Target, the yippee-like protein of green plants (Viridiplantae): MGRPFYEWLEGRCYACKMCHCNLASATELVSRQFHSKHGRAYLFNTAVNLSSGPREERMMTTGLHVVCDVYCSKCMWPVGWKYELAYEKSQKYKEGKVILERACVVDINTASSSSDDDEMQDQIGQEGAETDSDDY

Starting binder, a 76-residue minibinder: MPKIDPSEFTKEQQEAILYILEEILKHGGFSDGVVLYGVTVEMHKAFKRVVKRLGLKDPEIIRKEFEYLKKIFKNQ

Computed backbone of the complex, before any changes:
């Protein structure tokens, strides 16, 4: 049984709050305007060092999705979910993307800058939460 | 302003519409990631019809129309 290899991330990133394993680069951040029952959540194009749970259907405010919970691969703490399928056309941009819950991560800069706590509104592609009012 | 006829929705659909709007407002507007327990696909479709008919796009409009919907669904 070999030791797991954890991918190293350069620059500003988000890490598991419990064990500080790096999970996502800040450059992959799509939106800070997501929520879970535990508060704010961040949508990323991709993330690393995650283990996935089983696929489940969940009804969300924007419609039916198939997701799997994701866990830090190092400590197995739950940190968010991954979108596997979005049934609504307007929501398909989320497929393959990962949510990390703000309560489960810390903002770290691995290059040479101090870490920032970025709690400002998302500036990339943001119009607030997307509705399905335009779906057919 | 009779934008919505409550009789086109079942009581369960009316309750679901109010529940979904309340959850949206709790989080400051439309946001993804909040799981809606007990909401069927048909209930969510009813909600989407209301969203489209009332033009529910920003929190100010949503809050106003939520109070309107509570009133008309309560009075039947």
């Amino acid at each position: 049984m070999g030791r797991p290899f954890y991918e190293w991330l350069e620059g500003r990133c988000y890490a598991c709050k419990m064990c500080h394993c790096n999970l996502a680069s800040a450059t992959e951040l799509v939106s800070r305007q997501f929520h879970s029952k535990h508060g704010r959540a961040y949508l990323f194009n991709t993330a690393v060092n995650l283990s996935s749970g089983p696929r489940e259907e969940r009804m969300m405010t924007t419609g039916l999705h198939v997701v799997c919970d994701v866990y830090c691969s190092k400590c197995m703490w739950p940190v968010g979910w991954k979108y596997e399928l979005a049934y609504e056309k307007s929501q398909k941009y989320k497929e393959g993307k990962v949510i990390l819950e703000r309560a489960c991560v810390v903002d770290i800069n691995t290059a040479s800058s101090s870490s920032d706590d970025d709690e400002m509104q998302d500036q990339i592609g943001q119009e607030g939460a997307e509705t399905d009012s335009d779906d057919y | 302003m009779p934008k919505i006829d409550p009789s086109e929705f079942t009581k369960e659909q009316q309750e679901a519409i109010l529940y979904i709007l309340e959850e949206i407002l709790k989080h400051g507007g439309f946001s993804d990631g909040v799981v809606l327990y007990g909401v069927t696909v048909e209930m969510h479709k009813a909600f989407k019809r209301v969203v489209k008919r009332l033009g529910l796009k920003d929190p100010e409009i949503i809050r106003k129309e939520f109070e309107y919907l509570k009133k008309i669904f309560k009075n039947q």

All structures and outcomes described here are model predictions, and none was measured experimentally.

## Round 1: L36->I, V39->A, L56->E

All three binder positions lay in loops. L36 made a backbone hydrogen bond with target M59 and nestled against target M59, M60 and T61. V39 also touched M59, while L56 had no lasting contact.

For this variant, expected binding was far weaker than that of the parent sequence, the best design so far. No reliable bound structure emerged. Branching at 36 and shortening at 39 may have spoiled the fit around M59, but neither was tested alone.

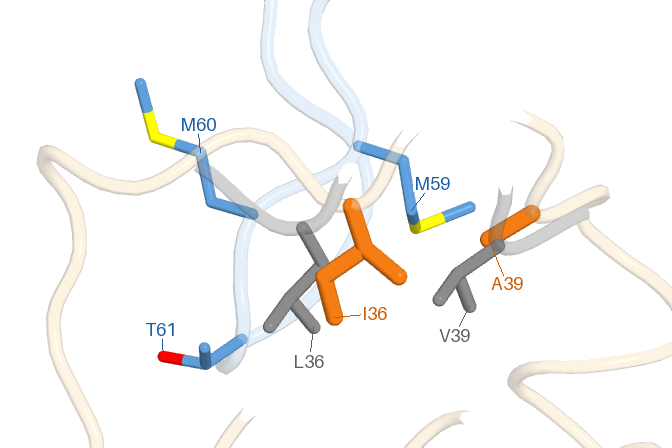
L36->I and V39->A near target M59, M60 and T61, with old side chains in gray, new ones in orange and target residues in blue. In every panel, a dashed line is a polar contact in that particular model; only those that persist from model to model count as bonds in the text.

## Round 2: L36->A, K48->G, K52->Q

Besides L36, this round changed two lysines in the binder's second helix. K48 formed a salt bridge with target E88, and K52 did not engage the target.

In simulations, the variant was predicted to bind less favorably than the parent sequence. A36 kept leucine's partners, but G48 lost the salt bridge, and binder H44 lost its hydrogen bond to the target M60 backbone. Alanine buries less surface and glycine destabilizes helices, so either could have contributed.

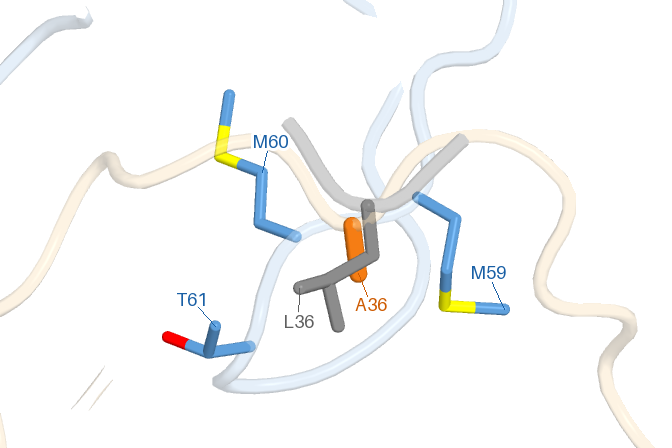
L36->A beside target M59, M60 and T61.

## Round 3: L36->D, K48->L

These substitutions replaced the binder leucine lying over target M59 to T61 and the lysine paired with target E88.

Applied to the parent sequence, they were predicted to disfavor binding strongly. The binder moved, D36 disengaged, and binder V39 left M59. L48 touched E88 but could not pair with its charge. Burying a carboxylate against methionines is costly, which probably compounded the missing salt bridge.

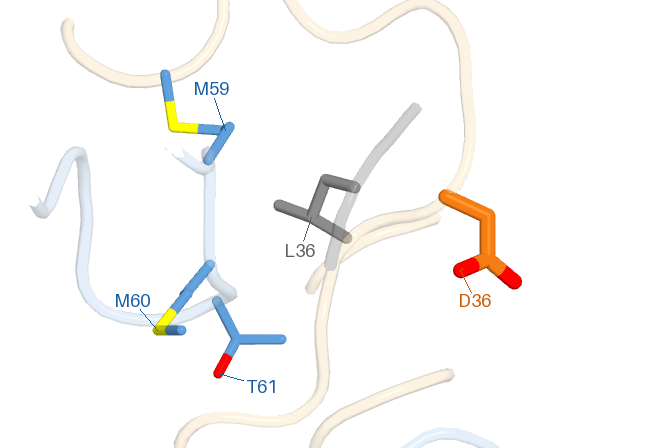
L36->D with target M59, M60 and T61.

## Round 4: L36->D, K52->L

The same replacement of L36, the partner of target M59, now accompanied a change at noncontacting binder K52.

The pair reduced predicted affinity. Again the binder repositioned and D36 held no contact, while L52 stayed off the target. The loss was smaller than in round 3, consistent with a benefit from keeping K48, although position 52 also differed.

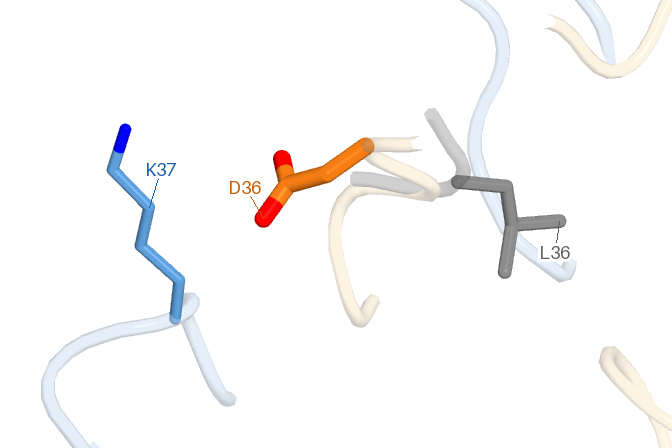
L36->D near target K37, with the old binder overlaid on the new pose.

## Round 5: H27->Y, L36->F

H27, in the binder's first helix, rested against target H35, and L36 covered target M59 to T61.

With both replaced, the modelled binder held the target about as tightly as the parent sequence. Y27 leaned on target K37 instead, and F36 preserved leucine's backbone bond and packing. Position 36 apparently had room for a larger nonpolar group, but neither substitution was kept.

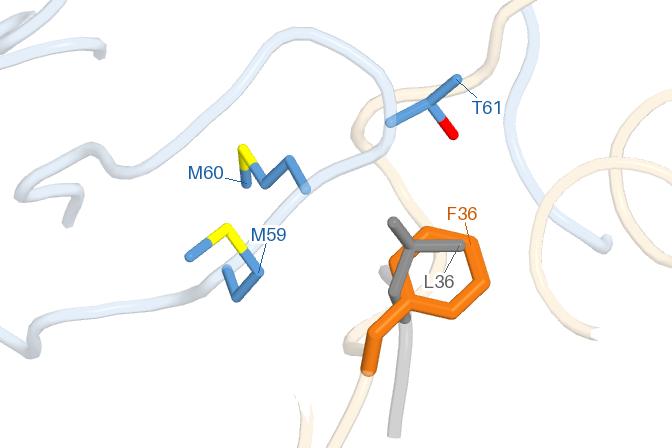
L36->F alongside target M59, M60 and T61.

## Round 6: V39->Y, K48->N

Binder V39 contacted target M59, and K48 supplied the charge opposite target E88.

Expected binding for this variant fell far below the parent sequence's, and the complex could not be modelled with confidence. Tyrosine may have crowded M59, and asparagine cannot form a salt bridge, but their effects could not be separated.

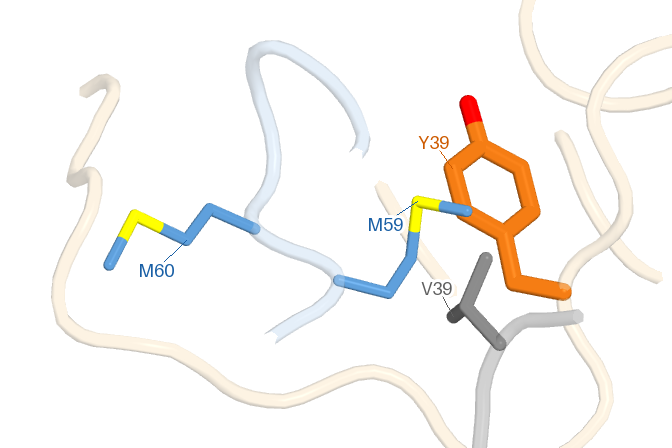
V39->Y near target M59 and M60.

## Round 7: V35->L, L36->K, H44->E

Binder loop residue V35 lay against target R58, and L36 against M59 to T61. H44, in the second helix, touched target M59 and G63 and hydrogen-bonded to the backbone of M60 and T61.

The variant was computed to bind much less favorably than the parent sequence, with no dependable placement on the target. Introducing two charges around the methionines was a plausible cause, though no single substitution could be blamed.

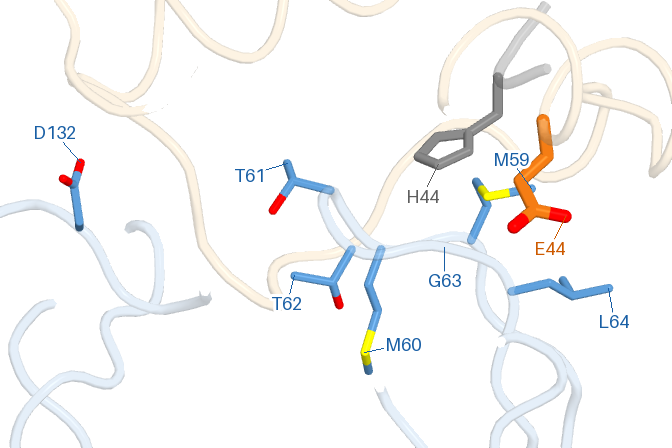
H44->E with target residues M59 through L64 and D132.

## Round 8: K57->M

K57 sat in a binder loop without a persistent target partner.

Applied to the parent sequence, K57->M was computed to be binding-neutral and was not retained. M57 also stayed unengaged. The binder adjusted its position, bringing its F30 against target T61, with no evident net benefit.

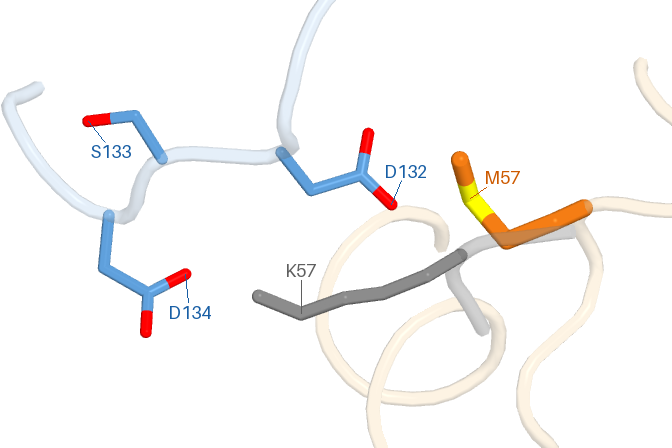
K57->M with target D132, S133 and D134.

## Round 9: F30->L

F30 lay in the loop after the binder's first helix and made no consistent contact in the parent sequence.

The substitution enhanced predicted affinity, and this variant became the parent sequence. L30 only grazed target Q33, H35 and R40. The binder resettled, its S31 no longer resting on H35 and its H44 losing the bond to target M60. These contacts did not explain the gain, though a smaller side chain may have let the loop sit more comfortably.

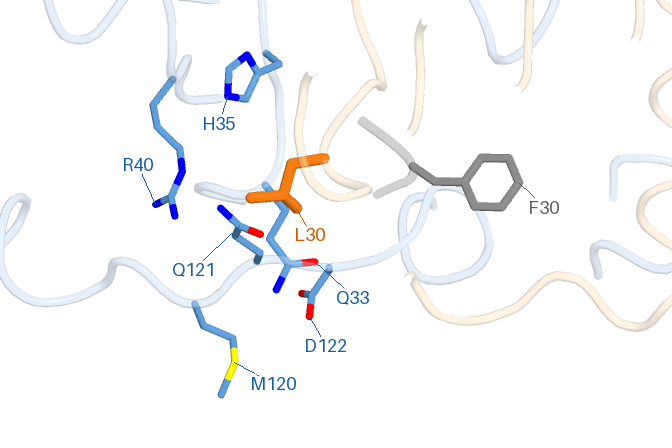
F30->L near target Q33, H35 and R40, with the old binder overlaid on the new pose.

## Round 10: L56->M, I62->L

Neither binder L56, in a loop, nor I62, in the third helix, engaged the target.

With these changes, the binder was predicted to hold the target more loosely than the parent sequence. The new residues made no contacts either, so the interface offered no explanation. Altered packing within the binder was one possibility.

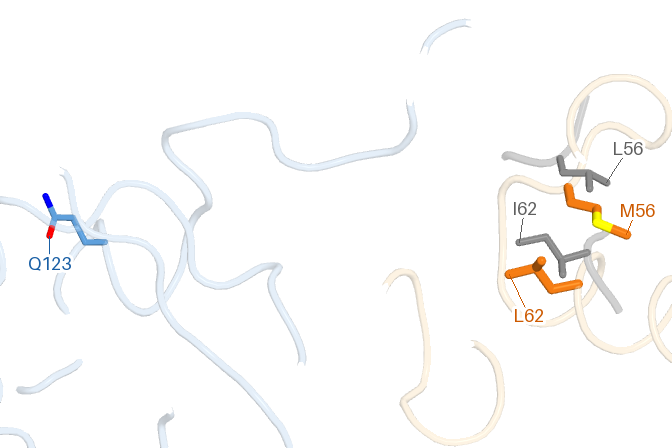
L56->M and I62->L, shown with target Q123.

## Round 11: V35->P

Binder V35 leaned against target R58, immediately before L36 in the loop.

For the V35->P variant, expected binding was weaker than the parent sequence's. P35 gave up R58 and merely brushed target M59, although binder H44 regained its bond to target M60. Lost packing or proline's backbone restriction may have been costly in this version of the loop.

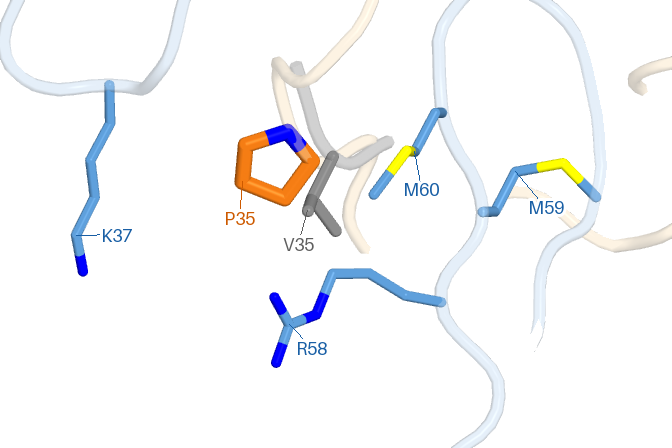
V35->P among target K37, R58, M59 and M60.

## Round 12: H44->D

In this parent sequence, binder H44 touched target M59 and G63 and hydrogen-bonded to the backbone of T61 and G63.

In simulations, the variant's predicted binding was far less favorable. D44 still reached M59 but lost the hydrogen bonds and placed its negative charge near target E88. Aspartate cannot donate hydrogen bonds to backbone carbonyls as histidine can, and repulsion probably added to the penalty. This also fitted the result with E44 in round 7.

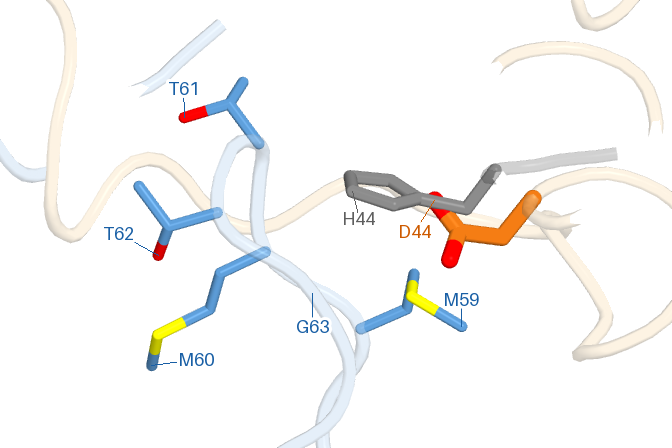
H44->D beside the target segment from M59 to G63.

## Round 13: V34->T, T40->R

Binder loop residue V34 lay against target H35 and shared a backbone hydrogen bond with target T61. T40, also in a loop, just reached target M59.

Together, the substitutions strongly disfavored binding in the model. The binder shifted, and T34 traded valine's contacts for a backbone bond with H35, while R40 remained marginal. A polar group at 34 or a bulky charge near M59 could have been responsible.

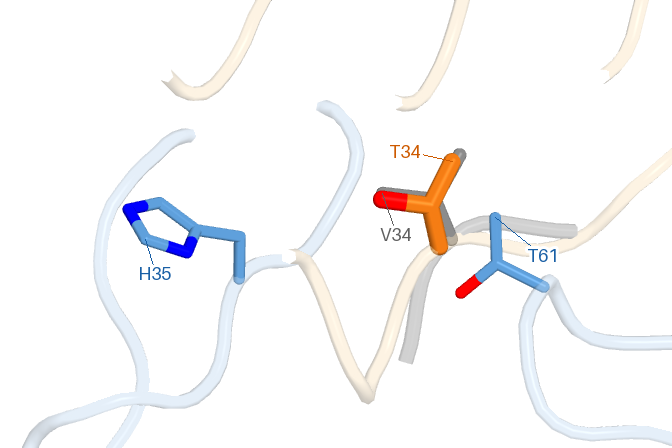
V34->T with target H35 and T61.

## Round 14: S31->I

Binder loop residue S31 touched target T61 and hydrogen-bonded to it through both backbone and side chain.

The substitution was neutral for predicted affinity and was set aside. I31 kept the backbone bond and settled against target F34 and H35, while binder V35 lost target R58. New nonpolar contact seemingly offset the losses, suggesting that the hydroxyl was dispensable.

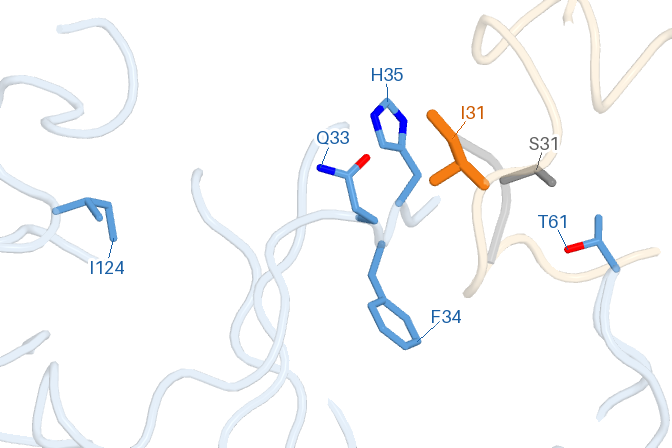
S31->I near target Q33, F34, H35 and T61.

## Round 15: K48->W, R49->E

Binder K48 paired with target E88 and also touched the target's terminal Y136. Its helix neighbor R49 had no regular partner.

The doubly substituted binder was predicted to hold the target much more loosely than the parent sequence. W48 hydrogen-bonded to the target T61 backbone, but the salt bridge was gone, and E49 made no contact. Removing two positive charges and adding a negative one probably suited the surroundings of E88 and the target's acidic tail poorly.

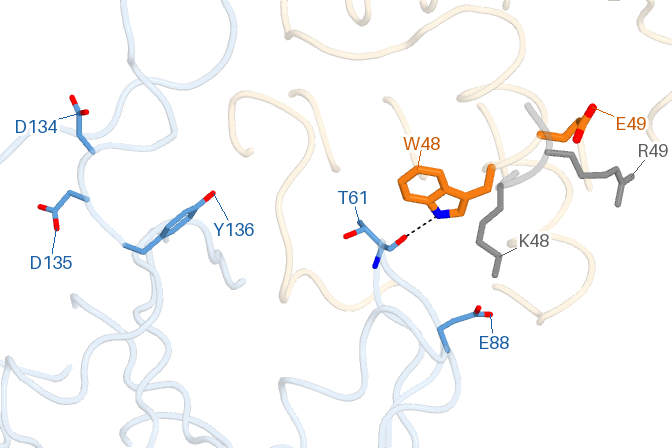
K48->W and R49->E with target T61, E88 and D134 to Y136.

## Round 16: K48->Y

Here binder K48, the partner of target E88 and Y136, was changed alone.

Expected binding was weaker than the parent sequence's. Y48 rested on target T62 and hydrogen-bonded to its backbone, which apparently did not compensate for losing lysine's contacts.

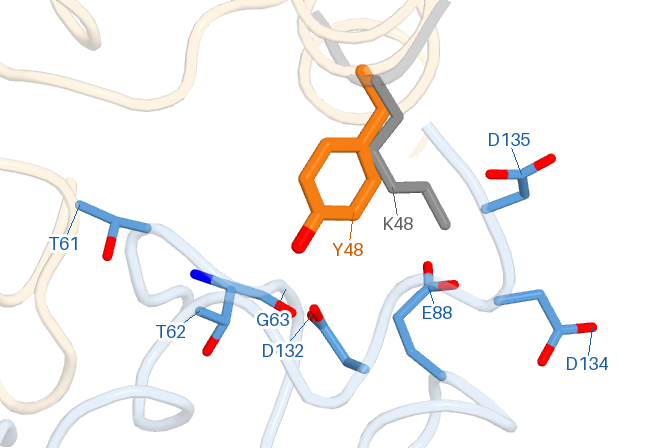
K48->Y near target T61, T62, G63 and E88.

## Round 17: K48->R

This substitution kept the positive charge that binder K48 presented to target E88 beside Y136.

In simulations, the variant was predicted to bind less favorably than the parent sequence. R48 preserved the salt bridge but not the Y136 contact, and the binder moved, its V34 leaving target H35. Charge alone was evidently insufficient, and lysine's slimmer end may have fitted better than arginine's broad one.

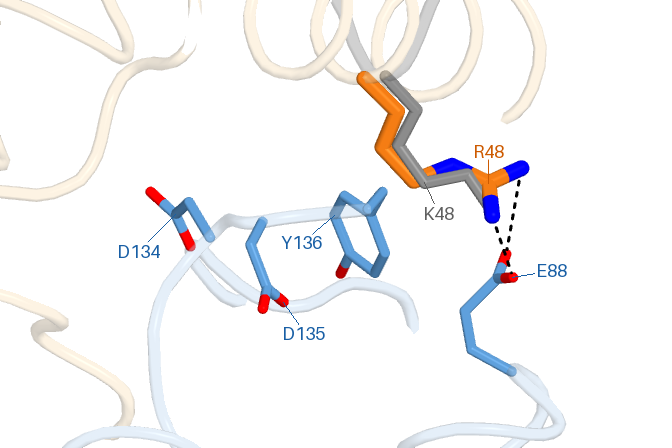
K48->R with target E88, D134, D135 and Y136.

## Round 18: E23->Q, G29->V, G55->K

Binder E23, in the first helix, and the loop glycines G29 and G55 all lacked stable target contacts.

Applied to the parent sequence, the set was predicted to favor binding, and all three were carried forward. Q23 lightly touched target T61, V29 bonded to T61 through its backbone and met target Y136, and K55 stayed unengaged. As the binder repositioned, its S31 lost the backbone bond to T61, but L30 gained packing against target F34 and a backbone bond with H35. Better seating of this loop may explain the gain, though no substitution was isolated.

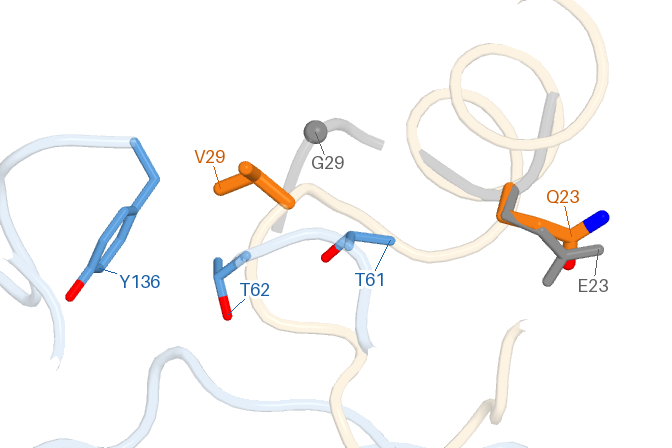
G29->V and E23->Q near target T61, T62 and Y136, with the old binder overlaid on the new pose.

## Round 19: Y19->L, V35->P

Y19, in the binder's first helix, did not engage the target, and V35 still leaned against target R58.

The pair enhanced predicted affinity, and both were kept. L19 made no contact, P35 skimmed target R58 and M59, and binder V34 gained contact with target S36. Proline alone had lowered predicted affinity in round 11, so either the remodelled loop now accommodated it or L19 outweighed its cost.

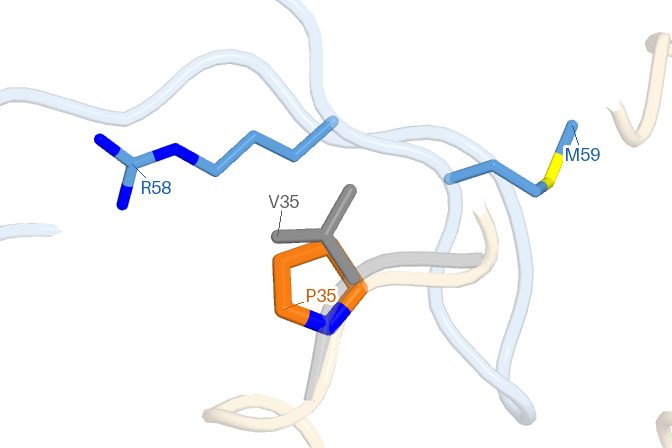
V35->P beside target R58 and M59.

## What the predictions favor

The best design overall came from round 19: MPKIDPSEFTKEQQEAILLILEQILKHGVLSDGVPLYGVTVEMHKAFKRVVKRLKLKDPEIIRKEFEYLKKIFKNQ

It carried Y19->L, E23->Q, G29->V, F30->L, V35->P and G55->K. Its interface was modelled with confidence, and its predicted binding was far better than the starting design's.

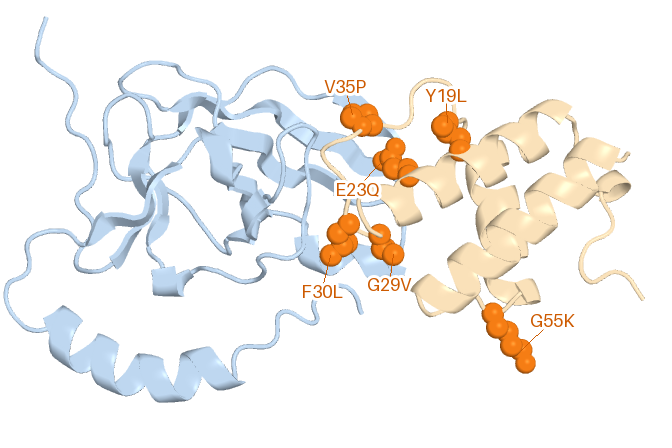
The whole final complex, with the target in pale blue, the binder in pale orange and side chains that differ from the start as orange spheres.

The predictions favor a binder that encloses target M59 to G63. Binder L36 and V39 covered M59, H44 hydrogen-bonded to the backbone of this segment, and I20, Q23, I24 and V29 gathered around T61. Position 36 appears to need a sizable nonpolar side chain such as leucine or phenylalanine. Valine is the best-supported choice at 39, and histidine at 44.

They also favor a binder loop running along target Q33 to K37, with backbone bonds to H35 from H27, L30 and G33, leucine rather than phenylalanine at 30, and valine at 34. Binder D32 hydrogen-bonded to target T62 and Y83 and paired with K94, although it was never varied. Position 31 tolerated serine or isoleucine, while proline at 35 fared well only alongside other changes.

Lysine is preferred at 48, even though its salt bridge with target E88 was not a feature of the final model. The predictions argue against replacing it, even with arginine, against charged residues at 36, and against an acidic side chain at 44.